Mutating a minibinder against a bacterial DUF4426 protein

This site on a bacterial DUF4426 domain-containing protein posed a mixed chemical problem: greasy side chains lay among acidic residues and exposed backbone, and covering any polar group means stripping away its water. All structures and binding outcomes here were computed, not measured.

The target sequence: MNKYLLLPCVVLLGAGFSVNANNHVLSVDQVALQGMQFAFENDAQSKPKNSDFTLLNTVLMSSEQGKRVAVVTVRNDASGSRILEGSHFMALFADGQRKTPLSMTQGVKLARGERRSFTVSFGEADYPILSVFTSNNVE

The starting 65-residue binder, with three helices and a short strand: METRRERFIRKAEREAEERLARLSPEERERALEYLRRIARRMLSPELHAAFLYALLIGGELREAQ

Predicted complex (target, then binder):
Amino acid sequence: MNKYLLLPCVVLLGAGFSVNANNHVLSVDQVALQGMQFAFENDAQSKPKNSDFTLLNTVLMSSEQGKRVAVVTVRNDASGSRILEGSHFMALFADGQRKTPLSMTQGVKLARGERRSFTVSFGEADYPILSVFTSNNVE
Amino acid sequence: METRRERFIRKAEREAEERLARLSPEERERALEYLRRIARRMLSPELHAAFLYALLIGGELREAQ
Repeated sequence: MNKYLLLPCVVLLGAGFSVNANNHVLSVDQVALQGMQFAFENDAQSKPKNSDFTLLNTVLMSSEQGKRVAVVTVRNDASGSRILEGSHFMALFADGQRKTPLSMTQGVKLARGERRSFTVSFGEADYPILSVFTSNNVE
Repeated sequence: METRRERFIRKAEREAEERLARLSPEERERALEYLRRIARRMLSPELHAAFLYALLIGGELREAQ
């Protein structure tokens, strides 16, 4: 294989790594890919709890040791106050698995139309997160 | 000592090289152009490797609804 034919991949993957003590520090992986998401054959088998919460933005973060975190911005599109819970979210991982968060403060109340940002942890994993999503109450 | 991030990137890169080597020159050029386009949207090498790996194992990148 000619290494120059893979330069785009090598440049991204060949960024200098140094051995240091800060491999637990979170860094931004990506700002949410507007308008794009992955799908796998078995996507319908596991869904977040239905809600009227709309996911407006996602900032994916990780550590060198595989901590997986997302900062999410949500809006309550219901006609009244609603309680936001971790079960309202799932992350799709690069191996096709879907997982609910390991940690999020339960019982976060949002008023009608309120926007709030939260940090959501999915724990440590070998595979990175591709996207975070909700499931709407839609006919 | 190899971190979990480094291990995943190496795995994804190796599998991509193996699949690209089995393609015709024309198919390879198209695949590389597609990967380059995706890379412009990524902030990190690990996320780029993740998208690449997901495509290799049968994931489909679609317009969000």

Each variant was built on the best design so far, called the parent. All mutations were in the binder, and target residues are labelled as such.

The first variant combined Ala21Gly and Arg62Met. Ala21 in helix 1 had no steady contact, while Arg62 in the strand paired backbones with target Gln37 and rested on target Ala39. The mutant was predicted to bind about as well as the parent, which stayed. Met62 lost the packing but kept the backbone hydrogen bond, suggesting that the side chain mattered little.

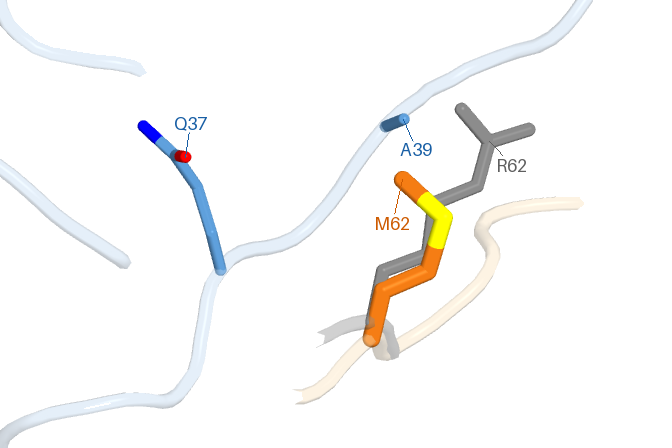
Arg62Met beside target Gln37 and Ala39, with the old side chain gray, the new one orange and target residues blue. Here and below, any dashes link polar atoms that lie close in one sampled model; some don't hold up in repeat predictions, and the text doesn't count them.

Next came Lys11Thr and Met42Leu. Lys11 in helix 1 lay against target Tyr127, and loop residue Met42 grazed target Gln30. The predicted call: far worse. Thr11 lost the tyrosine and Leu42 made only glancing contacts. Threonine may have been too short to reach the ring, though contacts also shifted elsewhere.

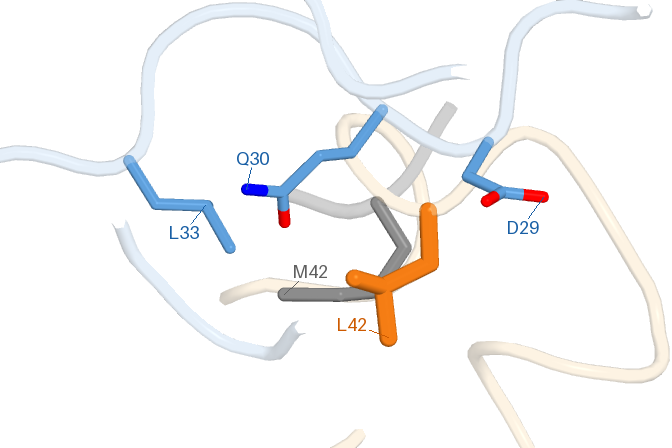
Met42Leu near target Asp29, Gln30 and Leu33.

Phe8His and Ile57Val altered a helix 1 ring touching target Tyr127 and Pro128, and a helix 3 side chain touching target Phe40 and Asp95. Together they seemed highly unfavorable to modelled binding. No reliable pose emerged, perhaps because hydrophobic packing was weakened in two places at once.

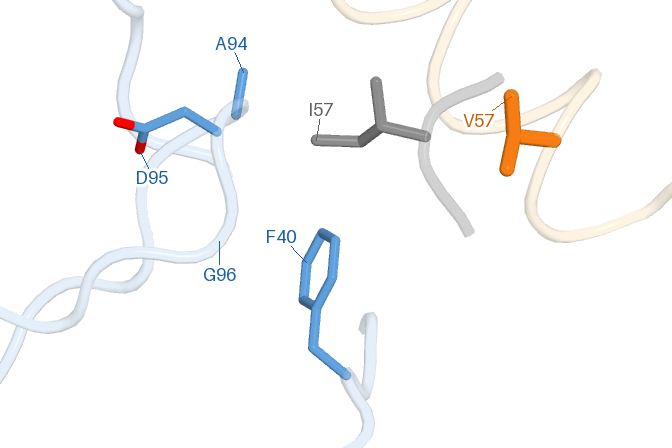
Ile57Val, overlaid on the parent's pose, with target Phe40, Ala94 and Asp95.

Another variant carried Glu15Lys, Glu17Ala and Leu47Gln. In helix 1, Glu15 had no steady partner and Glu17 touched target Leu6; Leu47 in helix 3 met target Asp29 and Gln30. This mutant was expected to bind far less avidly than the parent. Its placement was uncertain, so contacts could not identify a culprit.

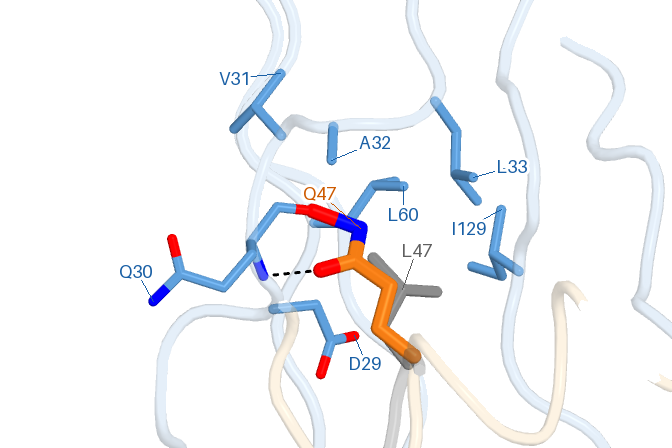
Leu47Gln with target Asp29, Gln30 and Ile129.

Ile9Leu, Arg28Lys, Leu32Ile and Ala64Gln followed. Ile9 in helix 1 brushed target Phe17; in helix 2, Arg28 was free and Leu32 touched target Leu5. Ala64, just past the strand, paired backbones with target Gly35 and touched target Gln37. The computed call: far worse. Without a dependable pose, the cause remained unclear.

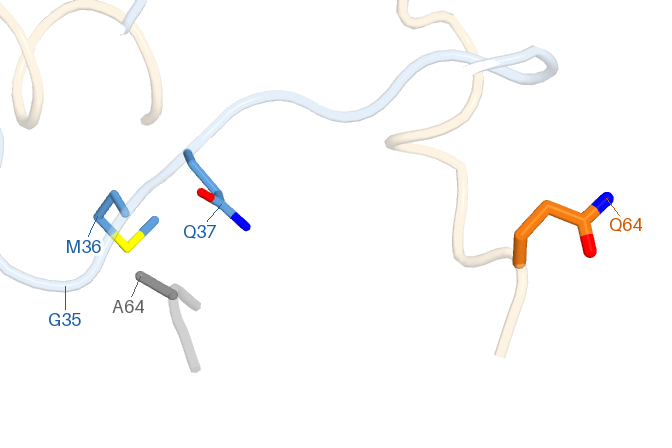
Ala64Gln, overlaid on the parent's pose, with target Gly35, Met36 and Gln37.

Ser44Ala came with Glu60Asp and Glu63Asp. Loop residue Ser44 hydrogen-bonded to both backbone and side chain of target Asp29. In the strand, Glu60 paired with target Ala39 and Glu63 skimmed target Gly35 and Met36. The set appeared very unfavorable to predicted binding and gave no trustworthy pose. Losing the serine hydroxyl was a plausible cause, though it was not isolated.

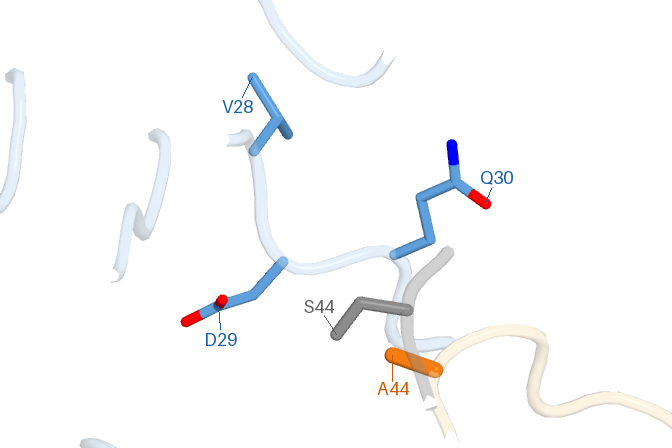
Ser44Ala beside target Val28, Asp29 and Gln30.

The starting design then received Arg37Glu, Leu47Gln, Glu63Val and Ala64Asn. Arg37 in helix 2 had no steady contact, Leu47 lay on target Asp29 and Gln30, and Glu63 and Ala64 sat by target Gly35. The mutant was predicted to bind more avidly and became the parent. Gln47 kept leucine's packing and added hydrogen bonds to target Gln30 and the backbone of target Ile129, while the other mutations added no contacts. An amide probably suited this polar spot, although the earlier failure of a variant containing Leu47Gln showed that the accompanying mutations mattered.

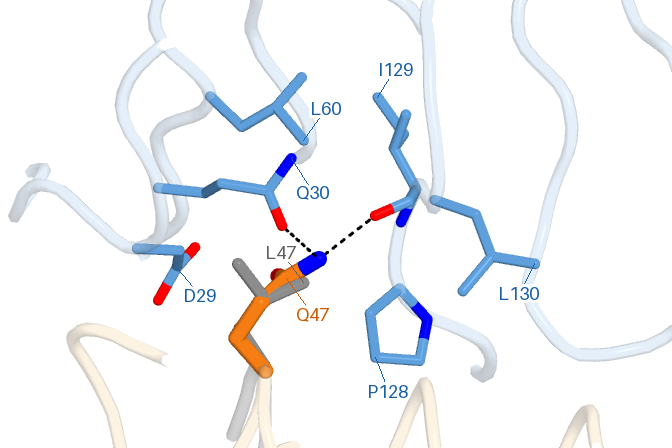
Leu47Gln among target Asp29, Gln30, Pro128 and Ile129.

Ile57Tyr and Glu60Asp changed the residue nestled against target Phe40 and Asp95, and the one paired with target Ala39. The modelled call: worse. Asp60 kept its backbone bond, but Tyr57 only grazed target Phe40, suggesting that the large ring fitted less well than isoleucine.

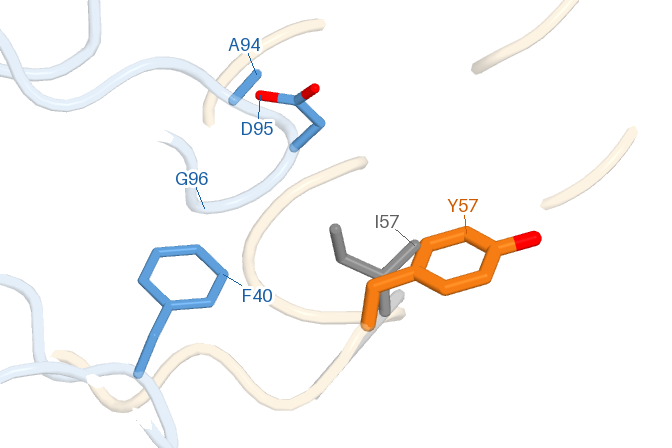
Ile57Tyr near target Phe40, Ala94 and Asp95.

Arg4Tyr was tried with Met42Leu. Arg4 in helix 1 formed salt bridges with target Glu124 and Asp126, while Met42 had no steady partner. In the parent, the pair seemed unfavorable to computed binding. Tyr4 kept a backbone bond to target Glu64 and similar packing but lost both salt bridges, which likely outweighed Leu42's new contact with target Gln30.

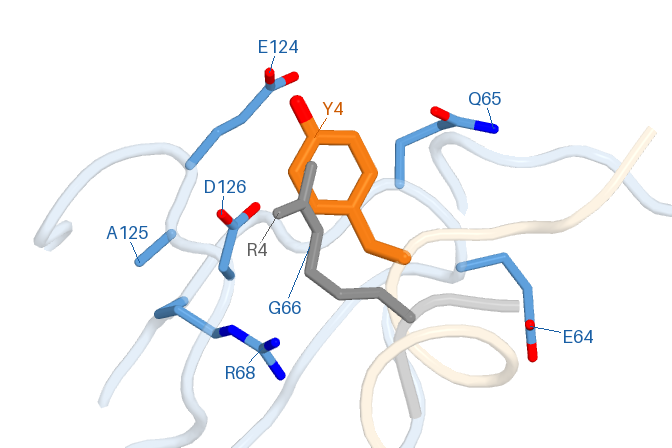
Arg4Tyr with target Glu64, Glu124 and Asp126.

The next variant held Glu6Gln, Met42Pro and Phe51Tyr. Glu6 in helix 1 and Met42 lacked steady contacts; Phe51 in helix 3 sat against target Leu33, Phe38 and Leu130. This mutant was expected to bind more avidly, and all three mutations were kept. Tyr51 still packed in the greasy patch and hydrogen-bonded to target Gln30 and the backbone of target Leu130. Gln6 and Pro42 only brushed the target. The hydroxyl may have helped, as may a loop stiffened by proline.

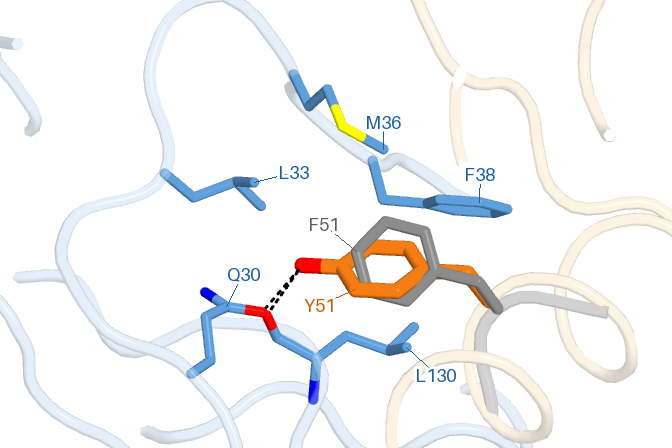
Phe51Tyr among target Gln30, Met36, Phe38 and Leu130.

Gln47Ile, Ile57Met and Asn64Ala replaced residues that respectively bonded to target Ile129, touched target Phe40 and Asp95, and paired with target Gly35. The predicted call: worse. Ile47 packed against target Asp29 and Pro128 without the hydrogen bond, Met57 made only light contacts, and Ala64 preserved the pairing. Either of the first two changes could explain the decline.

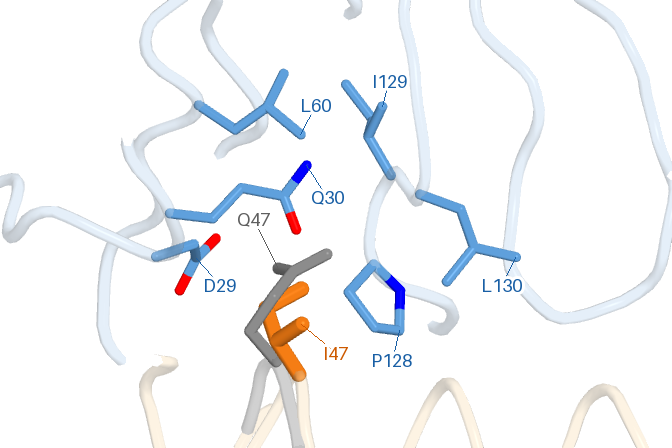
Gln47Ile beside target Asp29, Pro128 and Ile129.

Arg30Lys and Leu55Ile changed a helix 2 residue without steady contacts and a helix 3 residue touching target Phe38. They seemed favorable to modelled binding and were carried forward. Neither new side chain held a steady contact in this structure, so the contacts did not explain the gain.

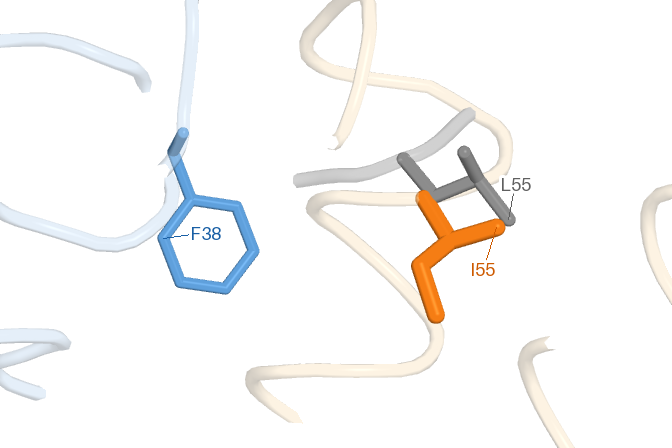
Leu55Ile near target Phe38.

Tyr51Phe, Gly58Ser and Asn64Gln came next. Tyr51 bonded to target Gln30 and Leu130, loop residue Gly58 skimmed target Phe40, and Asn64 paired with target Gly35. The mutant was predicted to bind much as the parent did and was not adopted. Phe51 lost its hydrogen bonds and Gln64 disengaged, while Ser58 bonded to the backbone of target Ala94 and touched target Asp95. Gains and losses may have cancelled.

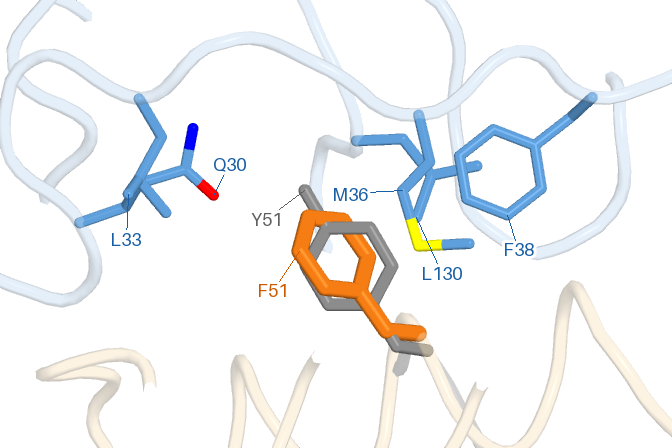
Tyr51Phe with target Gln30, Phe38 and Leu130.

Lys11Phe was combined with Tyr34Met in helix 2 and Pro45Ala in helix 3. Of the old residues, only Lys11 had a steady partner, target Tyr127. The computed call: better, making this the new parent. Phe11 lay against the same tyrosine, while Met34 and Ala45 had no steady contacts. Packing between aromatic rings plausibly helped, but indirect effects of the other two could not be excluded.

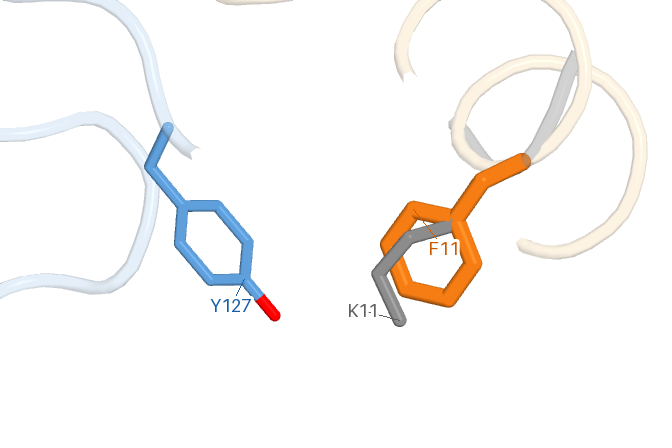
Lys11Phe beside target Tyr127, with the old binder overlaid on the new pose.

Gln47Asp, Tyr51Phe and Ile55Leu all fell in helix 3. Gln47 and Tyr51 bonded to target Gln30 and nearby target backbone, and Ile55 now touched target Phe38. The combination appeared unfavorable to predicted binding. Leu55 kept its contact, but Asp47 and Phe51 lost the hydrogen bonds, and Asp47 put a negative charge beside target Asp29, probably adding repulsion.

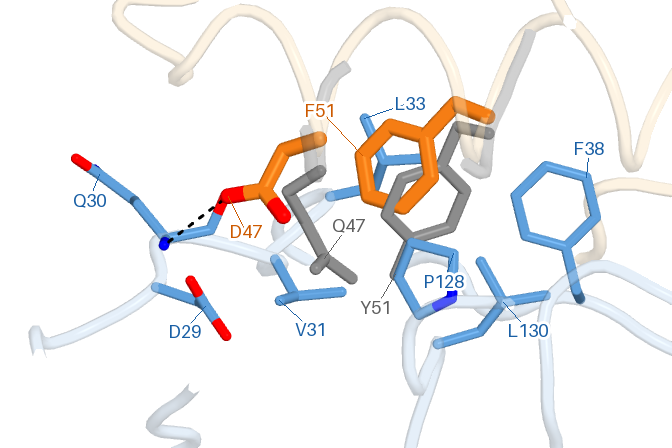
Gln47Asp and Tyr51Phe with target Asp29, Gln30, Phe38 and Leu130.

Thr3Ser, Gln47Asp and Val63Glu were also combined. Thr3, ahead of helix 1, bonded to the backbone and side chain of target Glu64, Gln47 bonded to target Gln30 and Ile129, and Val63 grazed target Gly35. The mutant was expected to bind less avidly than the parent. Ser3 lost the backbone bond, and Glu63 still only grazed. Asp47 still bonded to target Gln30 but lost target Ile129 and sat near target Asp29, again suggesting charge repulsion.

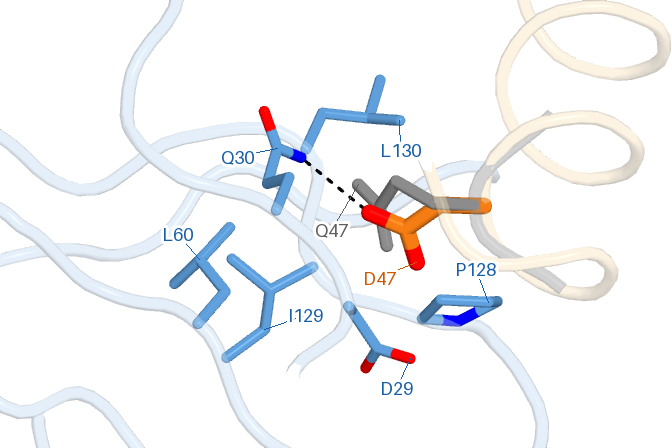
Gln47Asp near target Asp29, Gln30 and Ile129.

The best design was therefore the parent established by Lys11Phe, Tyr34Met and Pro45Ala, which also carried Glu6Gln, Arg30Lys, Arg37Glu, Met42Pro, Leu47Gln, Phe51Tyr, Leu55Ile, Glu63Val and Ala64Asn. It was predicted to bind far better than the start, with a confidently modelled interface.

Its sequence: METRRQRFIRFAEREAEERLARLSPEEREKALEMLREIARRPLSAEQHAAYLYAILIGGELRVNQ

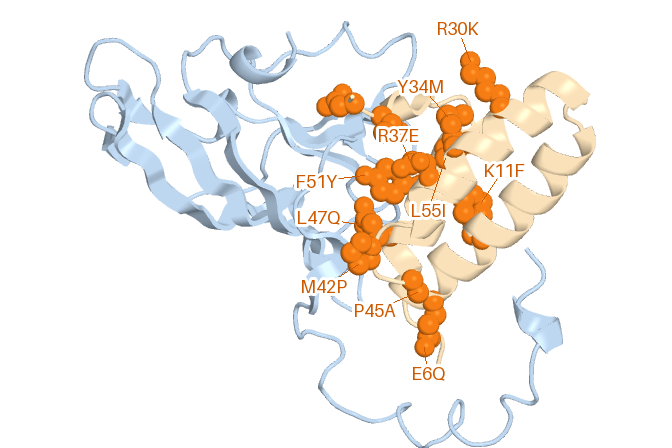
The whole final complex, with the target pale blue, the binder pale orange and side chains that differ from the start as orange spheres.

Because mutations came in groups, the preferences at single positions remained inferences. In helix 3, the predictions favored side chains that could both pack and hydrogen-bond: a neutral amide at binder position 47, beside target Asp29 and Gln30, and an aromatic ring at 51, preferably tyrosine, over target Phe38 and Leu130. Isoleucine suited binder position 57 against target Phe40. In helix 1 they favored arginine at 4 for target Glu124 and Asp126, and phenylalanines at 8 and 11 against target Tyr127.

The favored designs also kept the hydrogen bonds of binder Thr3, Arg5 and Ser44, and the backbone pairing of binder positions 60, 62 and 64 with target Ala39, Gln37 and Gly35. The predictions argued against an acid at binder position 47, losing the positive charge at 4 or the hydroxyl at 44, a short side chain at 11, and reshaping the side chain at 57.